Student: The target is a phage tail assembly protein from Pseudomonadaceae.

Target sequence: MTEHSSKRWEGLSITGELQMGVYYSGLRHKTFTLRVPVAGDLVAAQELHPGAPFQMIMLEVYRRQLLSLGEIPTEAITTELLLGDLTESDLAIIADADAELEKKLAPPSAATPTGDESNTPSSATATG

Starting antibody Fv, numbered sequentially along each chain: VH: QVQLVQSGAEVKKPGSSVKVSCKASGYTSLFDADSWVRQAPGQGLEYLGYILPFFGNTNYNDKFKGRVTITADKSTSTAYMELSSLRSEDTAVYYCARGRFDYGQNPIAVWGQGTMVTVSS VL: DVVMTQSPLSLPVTLGQPASISCRSSQSLQRSESNTLLYWFQQRPGQSPRRLIYKASKRDSGVPDRFSGSGSGTDFTLKISRVEAEDVGVYYCMQSLQDPFTFGQGTKLEIK

Modelled complex:
């Protein structure tokens, strides 16, 4: 990861720890840093895996978001490596980290304090 | 937190179609998913299906096979649910709901206000 | 389809007392130790449903801490430690392990 890439994602990433981790060069690597996804990630994933199941596209997006995974060289963090070693629990951990990052970066959403619950029955159908 | 605002109540005749809209305040993730759930008067909740607007995937409850179509317009952050060949038993409140569909699964986190669809002669 | 069975279907409770609602699934909802695909919703009279609990035990933002979820595998519980008047409504569990997502029948909580 270049110095410029590090700065680009400053404050736009989150760290986490896998349960099983990924085996590489004699070690299991568990600690990861995940950046926010951008539109280019989805486009690139779809172009790389045309017609692939949604789960493959999603994994490729996560692979692109991984700034680091233990001490594995960035160029060695490939979809093939991840497919070979990530458990369903580890995939869920990555997904939870992405969701948590998105939540932390979202604008404070208290968009209305309580107004929607008092919103008129004309928009809600509770009285039916 | 995202807000979901649905189109107004509708009264329809049997055999016709209804299209309910659900406008979101925006998308926050590539994994955003818009689901549709209905509730007949005095009854429980029944799942219709979902769309992943950015991935293009849809899934429908087989109970409604061929009658439900869910679409999204990403430019307006709006999802649509169309139910065709309406019957009186389709009378219900129709809800949209926003969640997140990835390996972690966090579906149906926020609900729209509901849209009453009444099907009667 | 995964069948979700709630009990009781009707739950009268005295203000300030605890309430407990059970939900049982026809198959395990445990995808991993930390990822259980079970959710709880509250629907107050005349309102849209509101999610209270996700992944069996995690409370949504803004949900009072008197609500808690527990359980694993096929057996889950929603507890309200001290019922308040605003807790009147119908409570639903839901699974997201398999399409279609399915809900329990609902438990109507009333103040007696």
């Amino acid at each position: 990861m270049t110095e410029h890439s590090s700065k680009r994602w400053e404050g736009l990433s989150i760290t986490g720890e896998l349960q099983m981790g990924v085996y590489y060069s004699g070690l299991r690597h568990k600690t990861f840093t995940l950046r926010v996804p951008v539109a280019g990630d989805l486009v690139a994933a779809q172009e790389l895996h045309p017609g692939a199941p949604f789960q493959m596209i999603m994994l490729e997006v996560y692979r692109r978001q991984l700034l680091s995974l233990g001490e594995i060289p960035t160029e060695a963090i490939t979809t093939e490596l991840l497919l070979g070693d990530l458990t369903e629990s580890d995939l869920a951990i990555i997904a939870d980290a992405d969701a948590e990052l998105e939540k932390k970066l979202a604008p404070p959403s208290a968009a209305t304090p309580t107004g929607d619950e008092s919103n008129t029955p004309s928009s809600a159908t509770a009285t039916g | 937190q995202v807000q979901l605002v649905q189109s107004g109540a509708e009264v329809k005749k049997p055999g016709s179609s209804v299209k309910v809209s659900c406008k979101a305040s925006g998308y926050t993730s590539l994994f955003d998913a818009d689901s549709w759930v209905r509730q007949a008067p005095g009854q429980g909740l029944e799942y219709l299906g979902y769309i992943l607007p950015f991935f293009g995937n849809t899934n429908y409850n087989d109970k409604f096979k061929g009658r439900v179509t869910i679409t999204a317009d990403k430019s307006t952050s709006t999802a649509y649910m169309e139910l065709s060949s309406l019957r009186s038993e389709d009378t219900a409140v129709y809800y949209c709901a926003r969640g997140r569909f990835d390996y972690g699964q966090n579906p149906i986190a926020v609900w729209g206000q509901g849209t009453m669809v009444t099907v009667s002669s | 389809d995964v069948v979700m069975t709630q009990s009781p279907l009707s739950l009268p409770v005295t203000l300030g007392q605890p309430a407990s609602i059970s939900c049982r699934s026809s198959q395990s909802l445990q995808r991993s130790e930390s990822n259980t695909l079970l959710y709880w919703f509250q629907q107050r009279p005349g309102q849209s449903p509101r999610r209270l609990i996700y992944k069996a035990s995690k409370r949504d933002s803004g949900v009072p801490d008197r609500f808690s979820g527990s359980g694993s595998g096929t057996d889950f519980t929603l507890k309200i430690s001290r019922v308040e008047a605003e807790d009147v409504g119908v409570y639903y569990c839901m699974q997201s392990l398999q399409d279609p997502f399915t809900f329990g029948q609902g438990t109507k909580l009333e103040i007696k």

All structures and outcomes here are computed predictions, not laboratory measurements.

The first variant is VH F54V/F55H/N57D with VL N35F. What happens?

Tutor: VH Phe55 starts against target Leu42, Phe54, Ile57 and Met58, and VH Asn57 against target Phe54; the other two only graze the target. The variant comes out far behind in the prediction. No reliable pose emerges, so the cause is uncertain, though added polarity may suit this hydrophobic patch poorly.

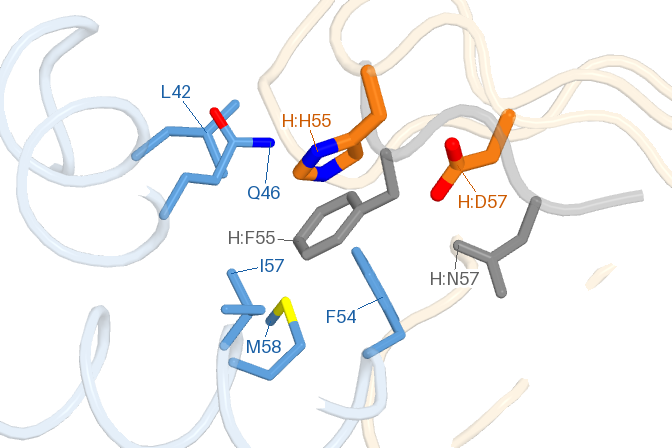
VH F55H/N57D near target Leu42, Phe54 and Ile57, with old side chains gray, new ones orange and target residues blue. Here and below, any dashes link polar atoms that lie close in one sampled model; the text goes by what most predictions agree on, which may be fewer bonds.

Student: What about VH T28S/L30F/D102N? VH Thr28 hydrogen-bonds to target Glu102, VH Leu30 touches target Leu42, and VH Asp102 bonds to target Tyr62.

Tutor: The prediction is essentially unchanged, so the starting design remains the current lead. Both bonds survive, and VH Phe30 spreads across target Pro37, Val38, Ala39, Leu42 and Val61. However, VH Tyr103 loses its bond to the target Gln55 backbone, perhaps offsetting that packing.

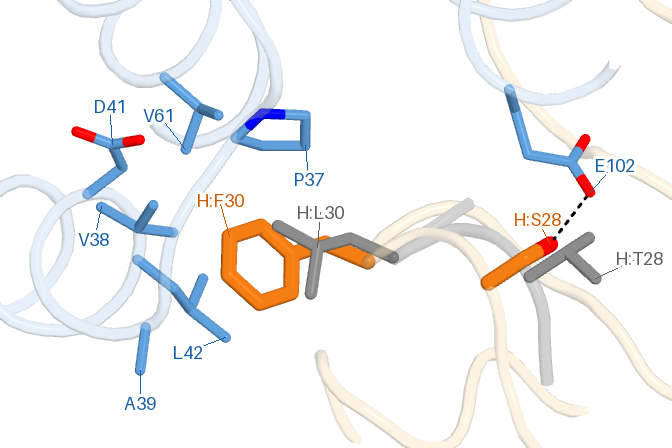
VH T28S/L30F beside target Pro37, Leu42, Val61 and Glu102.

Student: And VH L30F/F31W/A109G? VH Leu30 meets target Leu42, VH Phe31 meets target Met58 and Tyr62, and VH Ala109 has no steady partner.

Tutor: This is a large predicted gain and becomes the current lead. VH Phe30 covers target Val38, Leu42 and Val61. VH Trp31 adds target Phe54 and Val61 and hydrogen-bonds to target Tyr62, while VH Asp102 loses that bond. Larger rings probably fill this hydrophobic surface better, though no edit can take sole credit.

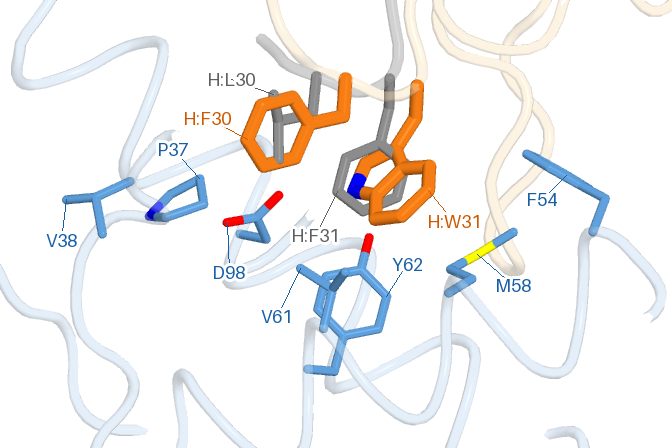
VH L30F/F31W with target Val38, Met58, Val61 and Tyr62.

Student: How does VH F30L/Y103F with VL E33Y fare?

Tutor: VH Phe30 holds the patch just described, VH Tyr103 hydrogen-bonds to the target backbone at Gln55 and Leu59, and VL Glu33 brushes target Gln19 and Ser89. The edits are predicted to destabilize the complex greatly. VL Tyr33 rests on target Gln19, but VH Leu30 keeps only target Leu42, and VH Phe103 lacks the hydroxyl for those bonds. Both losses plausibly matter.

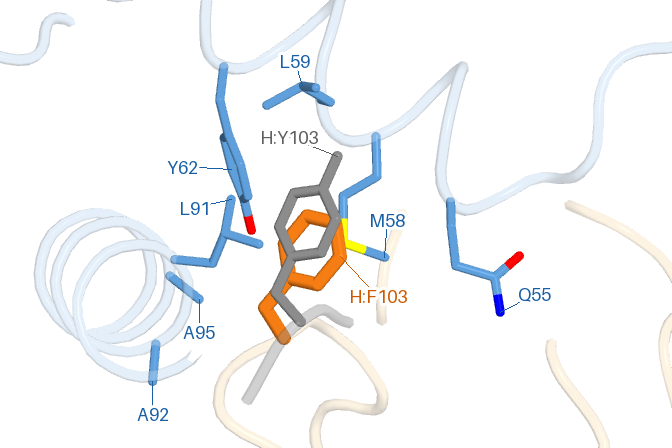
VH Y103F among target Gln55, Leu59, Tyr62 and Leu91.

Student: What of VH F101Y/N106T with VL E33D/S34I? The old contacts are faint: VH Phe101 with target Phe54 and Met58, VH Asn106 with target Asp96, and both VL residues with target Gln19 and Ser89.

Tutor: It comes out ahead in the prediction, and all four edits carry forward. VL Asp33 hydrogen-bonds to target Gln19 and Ser89, while VL Ile34 lies along the target helix at Ser89, Ala92 and Ile93. The VH edits add no contacts, so the VL loop is the likelier source.

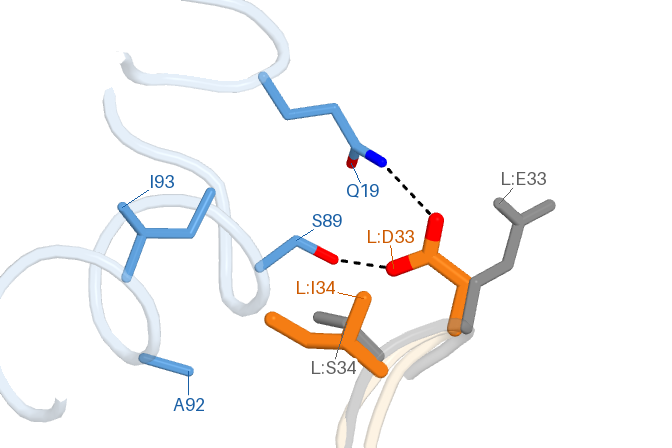
VL E33D/S34I facing target Gln19, Ser89, Ala92 and Ile93.

Student: Then VH L52E/G104A with VL D33E? VH Leu52 touches target Phe54, VH Gly104 skims target Ala92 and Ala95, and VL Asp33 has those new bonds.

Tutor: That is a predicted loss. VH Ala104 reaches target Ala92, but VH Glu52 nearly leaves target Phe54, and VL Glu33 loses target Ser89. A carboxylate probably suits the target's ring less than leucine does, and the shorter VL aspartate seems better placed.

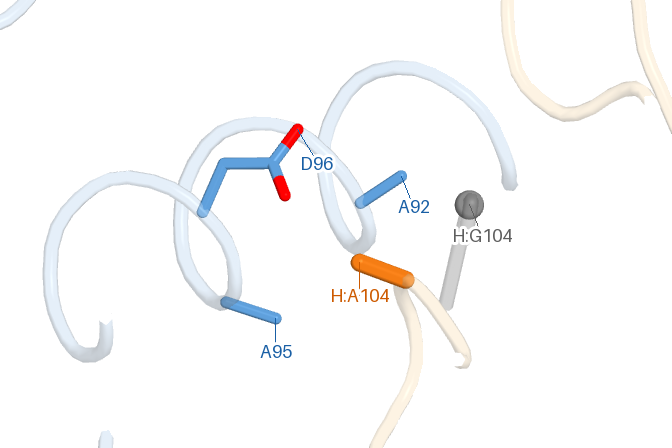
VH G104A next to target Ala92, Ala95 and Asp96.

Student: Consider VH Y27R/Y103N with VL K55Q. VH Tyr27 has no lasting contact, VH Tyr103 bonds to the target backbone and nestles between helices, and VL Lys55 forms a salt bridge with target Asp96.

Tutor: The predicted loss is large. VH Asn103 retains only target Leu91, neutral VL Gln55 loses the bridge, and VH Arg27 hardly reaches the target. Removing both the ring and the charge pair likely explains it.

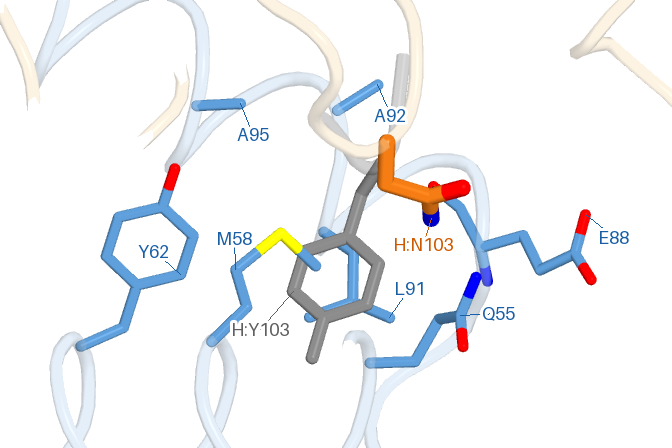
VH Y103N amid target Gln55, Met58, Tyr62 and Leu91.

Student: How about VH F30L/F55I with VL S32N? VH Phe30 contacts target Pro37, Leu42 and Val61; VH Phe55 contacts target Leu42, Phe54 and Ile57; VL Ser32 grazes target Glu88 and Ser89.

Tutor: It falls far behind in the prediction. VL Asn32 meets target Ser89, but VH Ile55 loses target Ile57, and VH Leu30 again holds only target Leu42. VH Trp31 and Tyr103 also lose contacts, suggesting that VH Phe30 may support the wider pose.

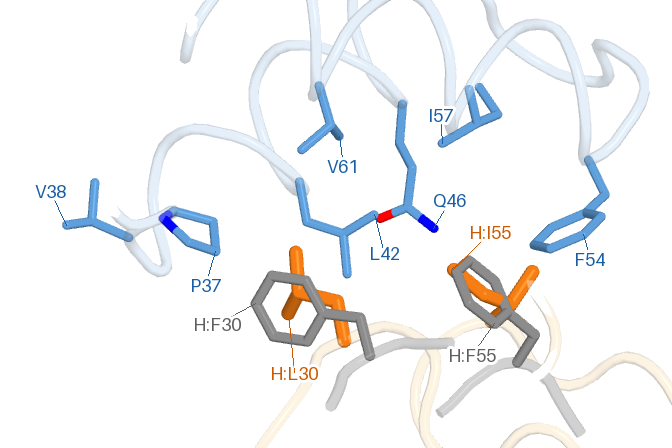
VH F30L/F55I near target Pro37, Leu42, Ile57 and Val61.

Student: And VH F55V/G56D? VH Phe55 has those same partners, while VH Gly56 has no steady one.

Tutor: The pair is predicted to stabilize the complex and joins the current lead. VH Val55 keeps only target Phe54, and VH Asp56 finds no steady partner. As the pose shifts, the VH Phe54 backbone bonds to target Gln46 and VH Asp32 no longer sits near like-charged target Glu102, although VH Trp31 loses some packing. The benefit may be indirect, since the edited residues' contacts do not explain it.

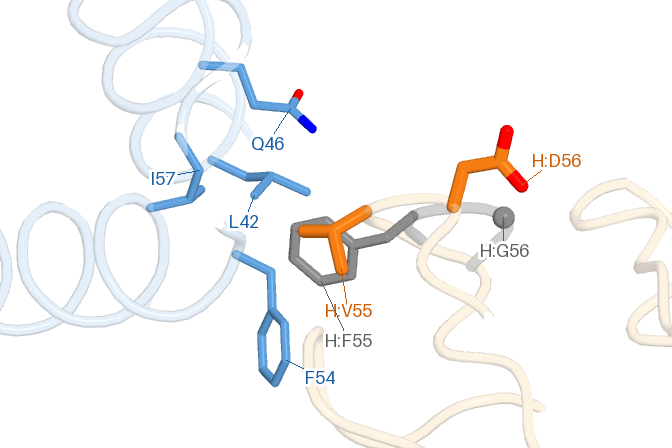
VH F55V/G56D with target Leu42, Gln46, Phe54 and Ile57.

Student: What does VH F30L/F54I/Y103N do? VH Phe30 covers target Pro37, Val38, Leu42 and Val61, VH Phe54 meets target Leu42 and Gln46, and VH Tyr103 still bonds to the target backbone.

Tutor: It brings a large predicted loss. VH Leu30 gives up target Val38 and Val61, VH Ile54 lacks the bond to target Gln46, and VH Asn103 touches just target Leu91. The smaller side chains apparently cannot span these surfaces.

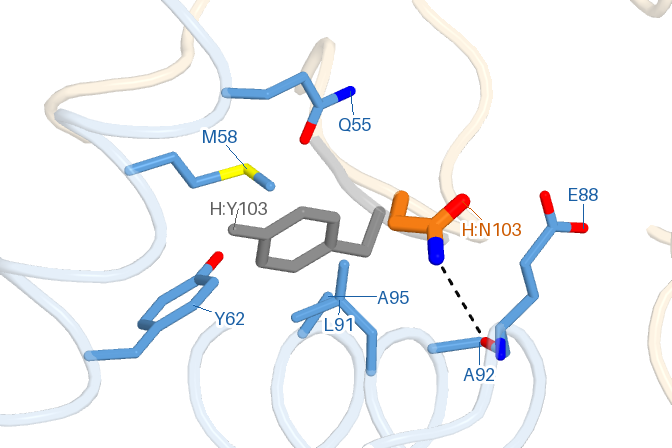
VH Y103N beside target Met58, Tyr62 and Leu91.

Student: What about VH W31L/L52V/R100L? VH Trp31 engages target Met58, Val61 and Tyr62, VH Leu52 touches target Phe54, and VH Arg100 pairs with target Asp98.

Tutor: These edits are predicted to destabilize the complex severely. The pose is too uncertain to read contacts from, but leucine can supply neither tryptophan's hydrogen bond nor arginine's charge, which may be why.

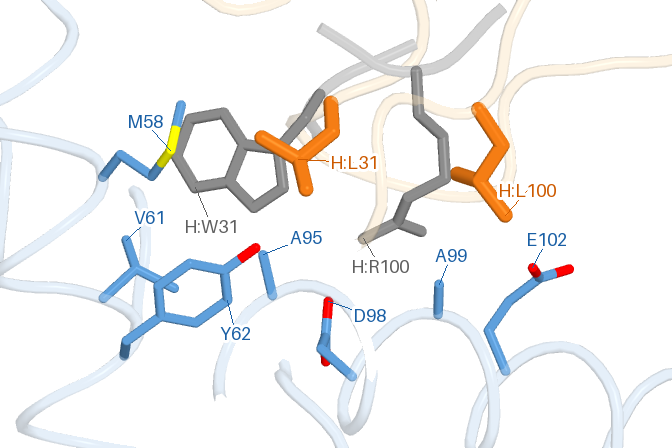
VH W31L/R100L overlaid on the earlier design's pose, near target Met58, Tyr62 and Asp98.

Student: And VH D102E with VL R31W/N35V? VH Asp102 rests on target Met58 and Ala95, VL Arg31 forms a salt bridge with target Glu88, and VL Asn35 brushes target Ala92.

Tutor: The prediction puts it far behind. In a different pose, VL Trp31 lies on target Pro53, Gln55, Met56 and Leu83, VH Glu102 keeps only target Ala95, and VL Val35 makes no steady contact. Trading a charge for a bulky ring may pull the antibody out of position.

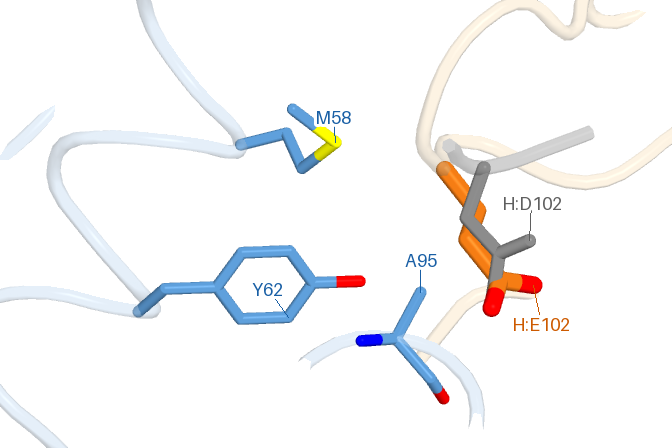
VH D102E alongside target Met58, Tyr62 and Ala95.

Student: How does VH R100I/D102G with VL R31A do? The arginines pair with target Asp98 and Glu88, and VH Asp102 touches target Met58 and Ala95.

Tutor: A large predicted loss follows. None of the new residues holds the target, and hydrogen bonds to target Tyr62 and Gln46 disappear elsewhere. The salt bridges probably help align the antibody along this acidic helix.

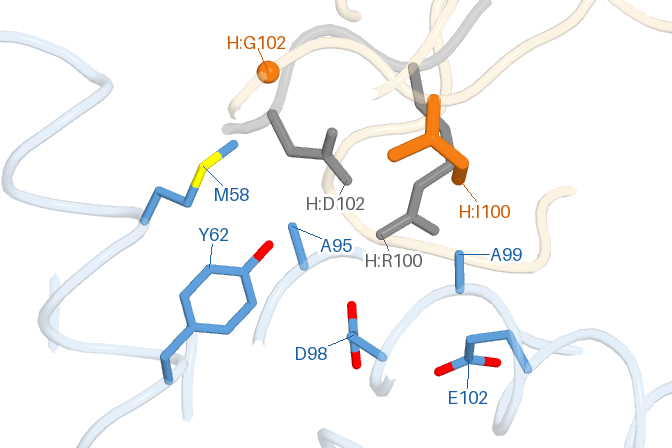
VH R100I/D102G near target Met58, Ala95 and Asp98.

Student: What of VH F30I/L52A/D102H with VL R31K? In order, the old residues meet the target's Leu42 patch, its Phe54, its Met58 and Ala95, and its Glu88.

Tutor: This comes out far behind in the prediction. VL Lys31 preserves the salt bridge, but VH Ile30 loses target Pro37 and Val38, VH Ala52 loses target Phe54, and VH His102 loses target Met58. VH Tyr103 also drops its backbone bonds, so thinner VH contact is the likelier cause.

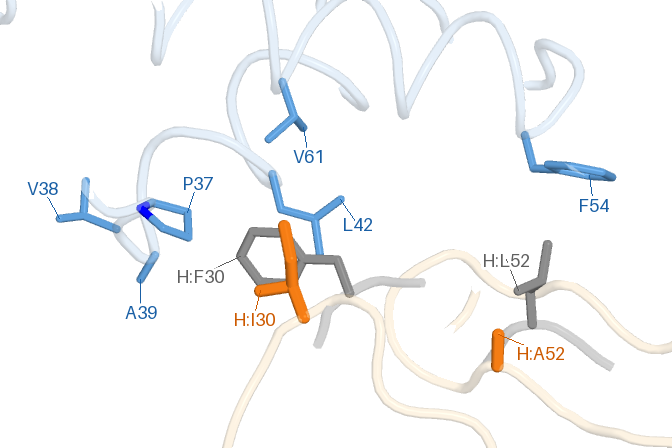
VH F30I/L52A with target Pro37, Leu42, Phe54 and Val61.

Student: Which design is best overall?

Tutor: The current lead, with VH L30F/F31W/F55V/G56D/F101Y/N106T/A109G and VL E33D/S34I. It comes out far ahead of the start in the prediction, with a confidently modelled interface.

Final sequences: VH: QVQLVQSGAEVKKPGSSVKVSCKASGYTSFWDADSWVRQAPGQGLEYLGYILPFVDNTNYNDKFKGRVTITADKSTSTAYMELSSLRSEDTAVYYCARGRYDYGQTPIGVWGQGTMVTVSS VL: DVVMTQSPLSLPVTLGQPASISCRSSQSLQRSDINTLLYWFQQRPGQSPRRLIYKASKRDSGVPDRFSGSGSGTDFTLKISRVEAEDVGVYYCMQSLQDPFTFGQGTKLEIK

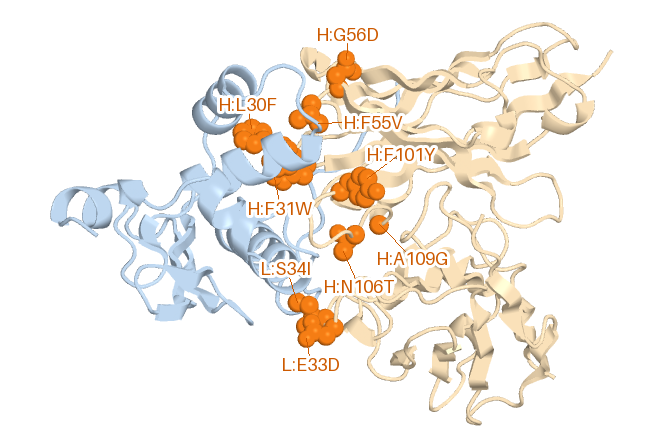
The whole final complex, with the target pale blue, the binder pale orange and side chains that differ from the start as orange spheres.

Student: So what does this target want from a binder?

Tutor: On its hydrophobic face, the predictions favor aromatics: VH Phe30 around target Leu42 and Val61, VH Trp31 bonding to target Tyr62, and VH Tyr103 with its hydroxyl on the target backbone. Beside target Phe54 they favor nonpolar VH Leu52, while valine suffices at VH 55 alongside Asp56.

Along the acidic helix, they favor positive charges at VH 100, VL 31 and VL 55, facing target Asp98, Glu88 and Asp96 respectively, with short, polar VL Asp33 and hydrophobic VL Ile34 nearby. They disfavor shrinking those three aromatics, removing the salt bridges or putting a charge at VH 52. Because the edits always come in groups, each single-position preference remains an inference.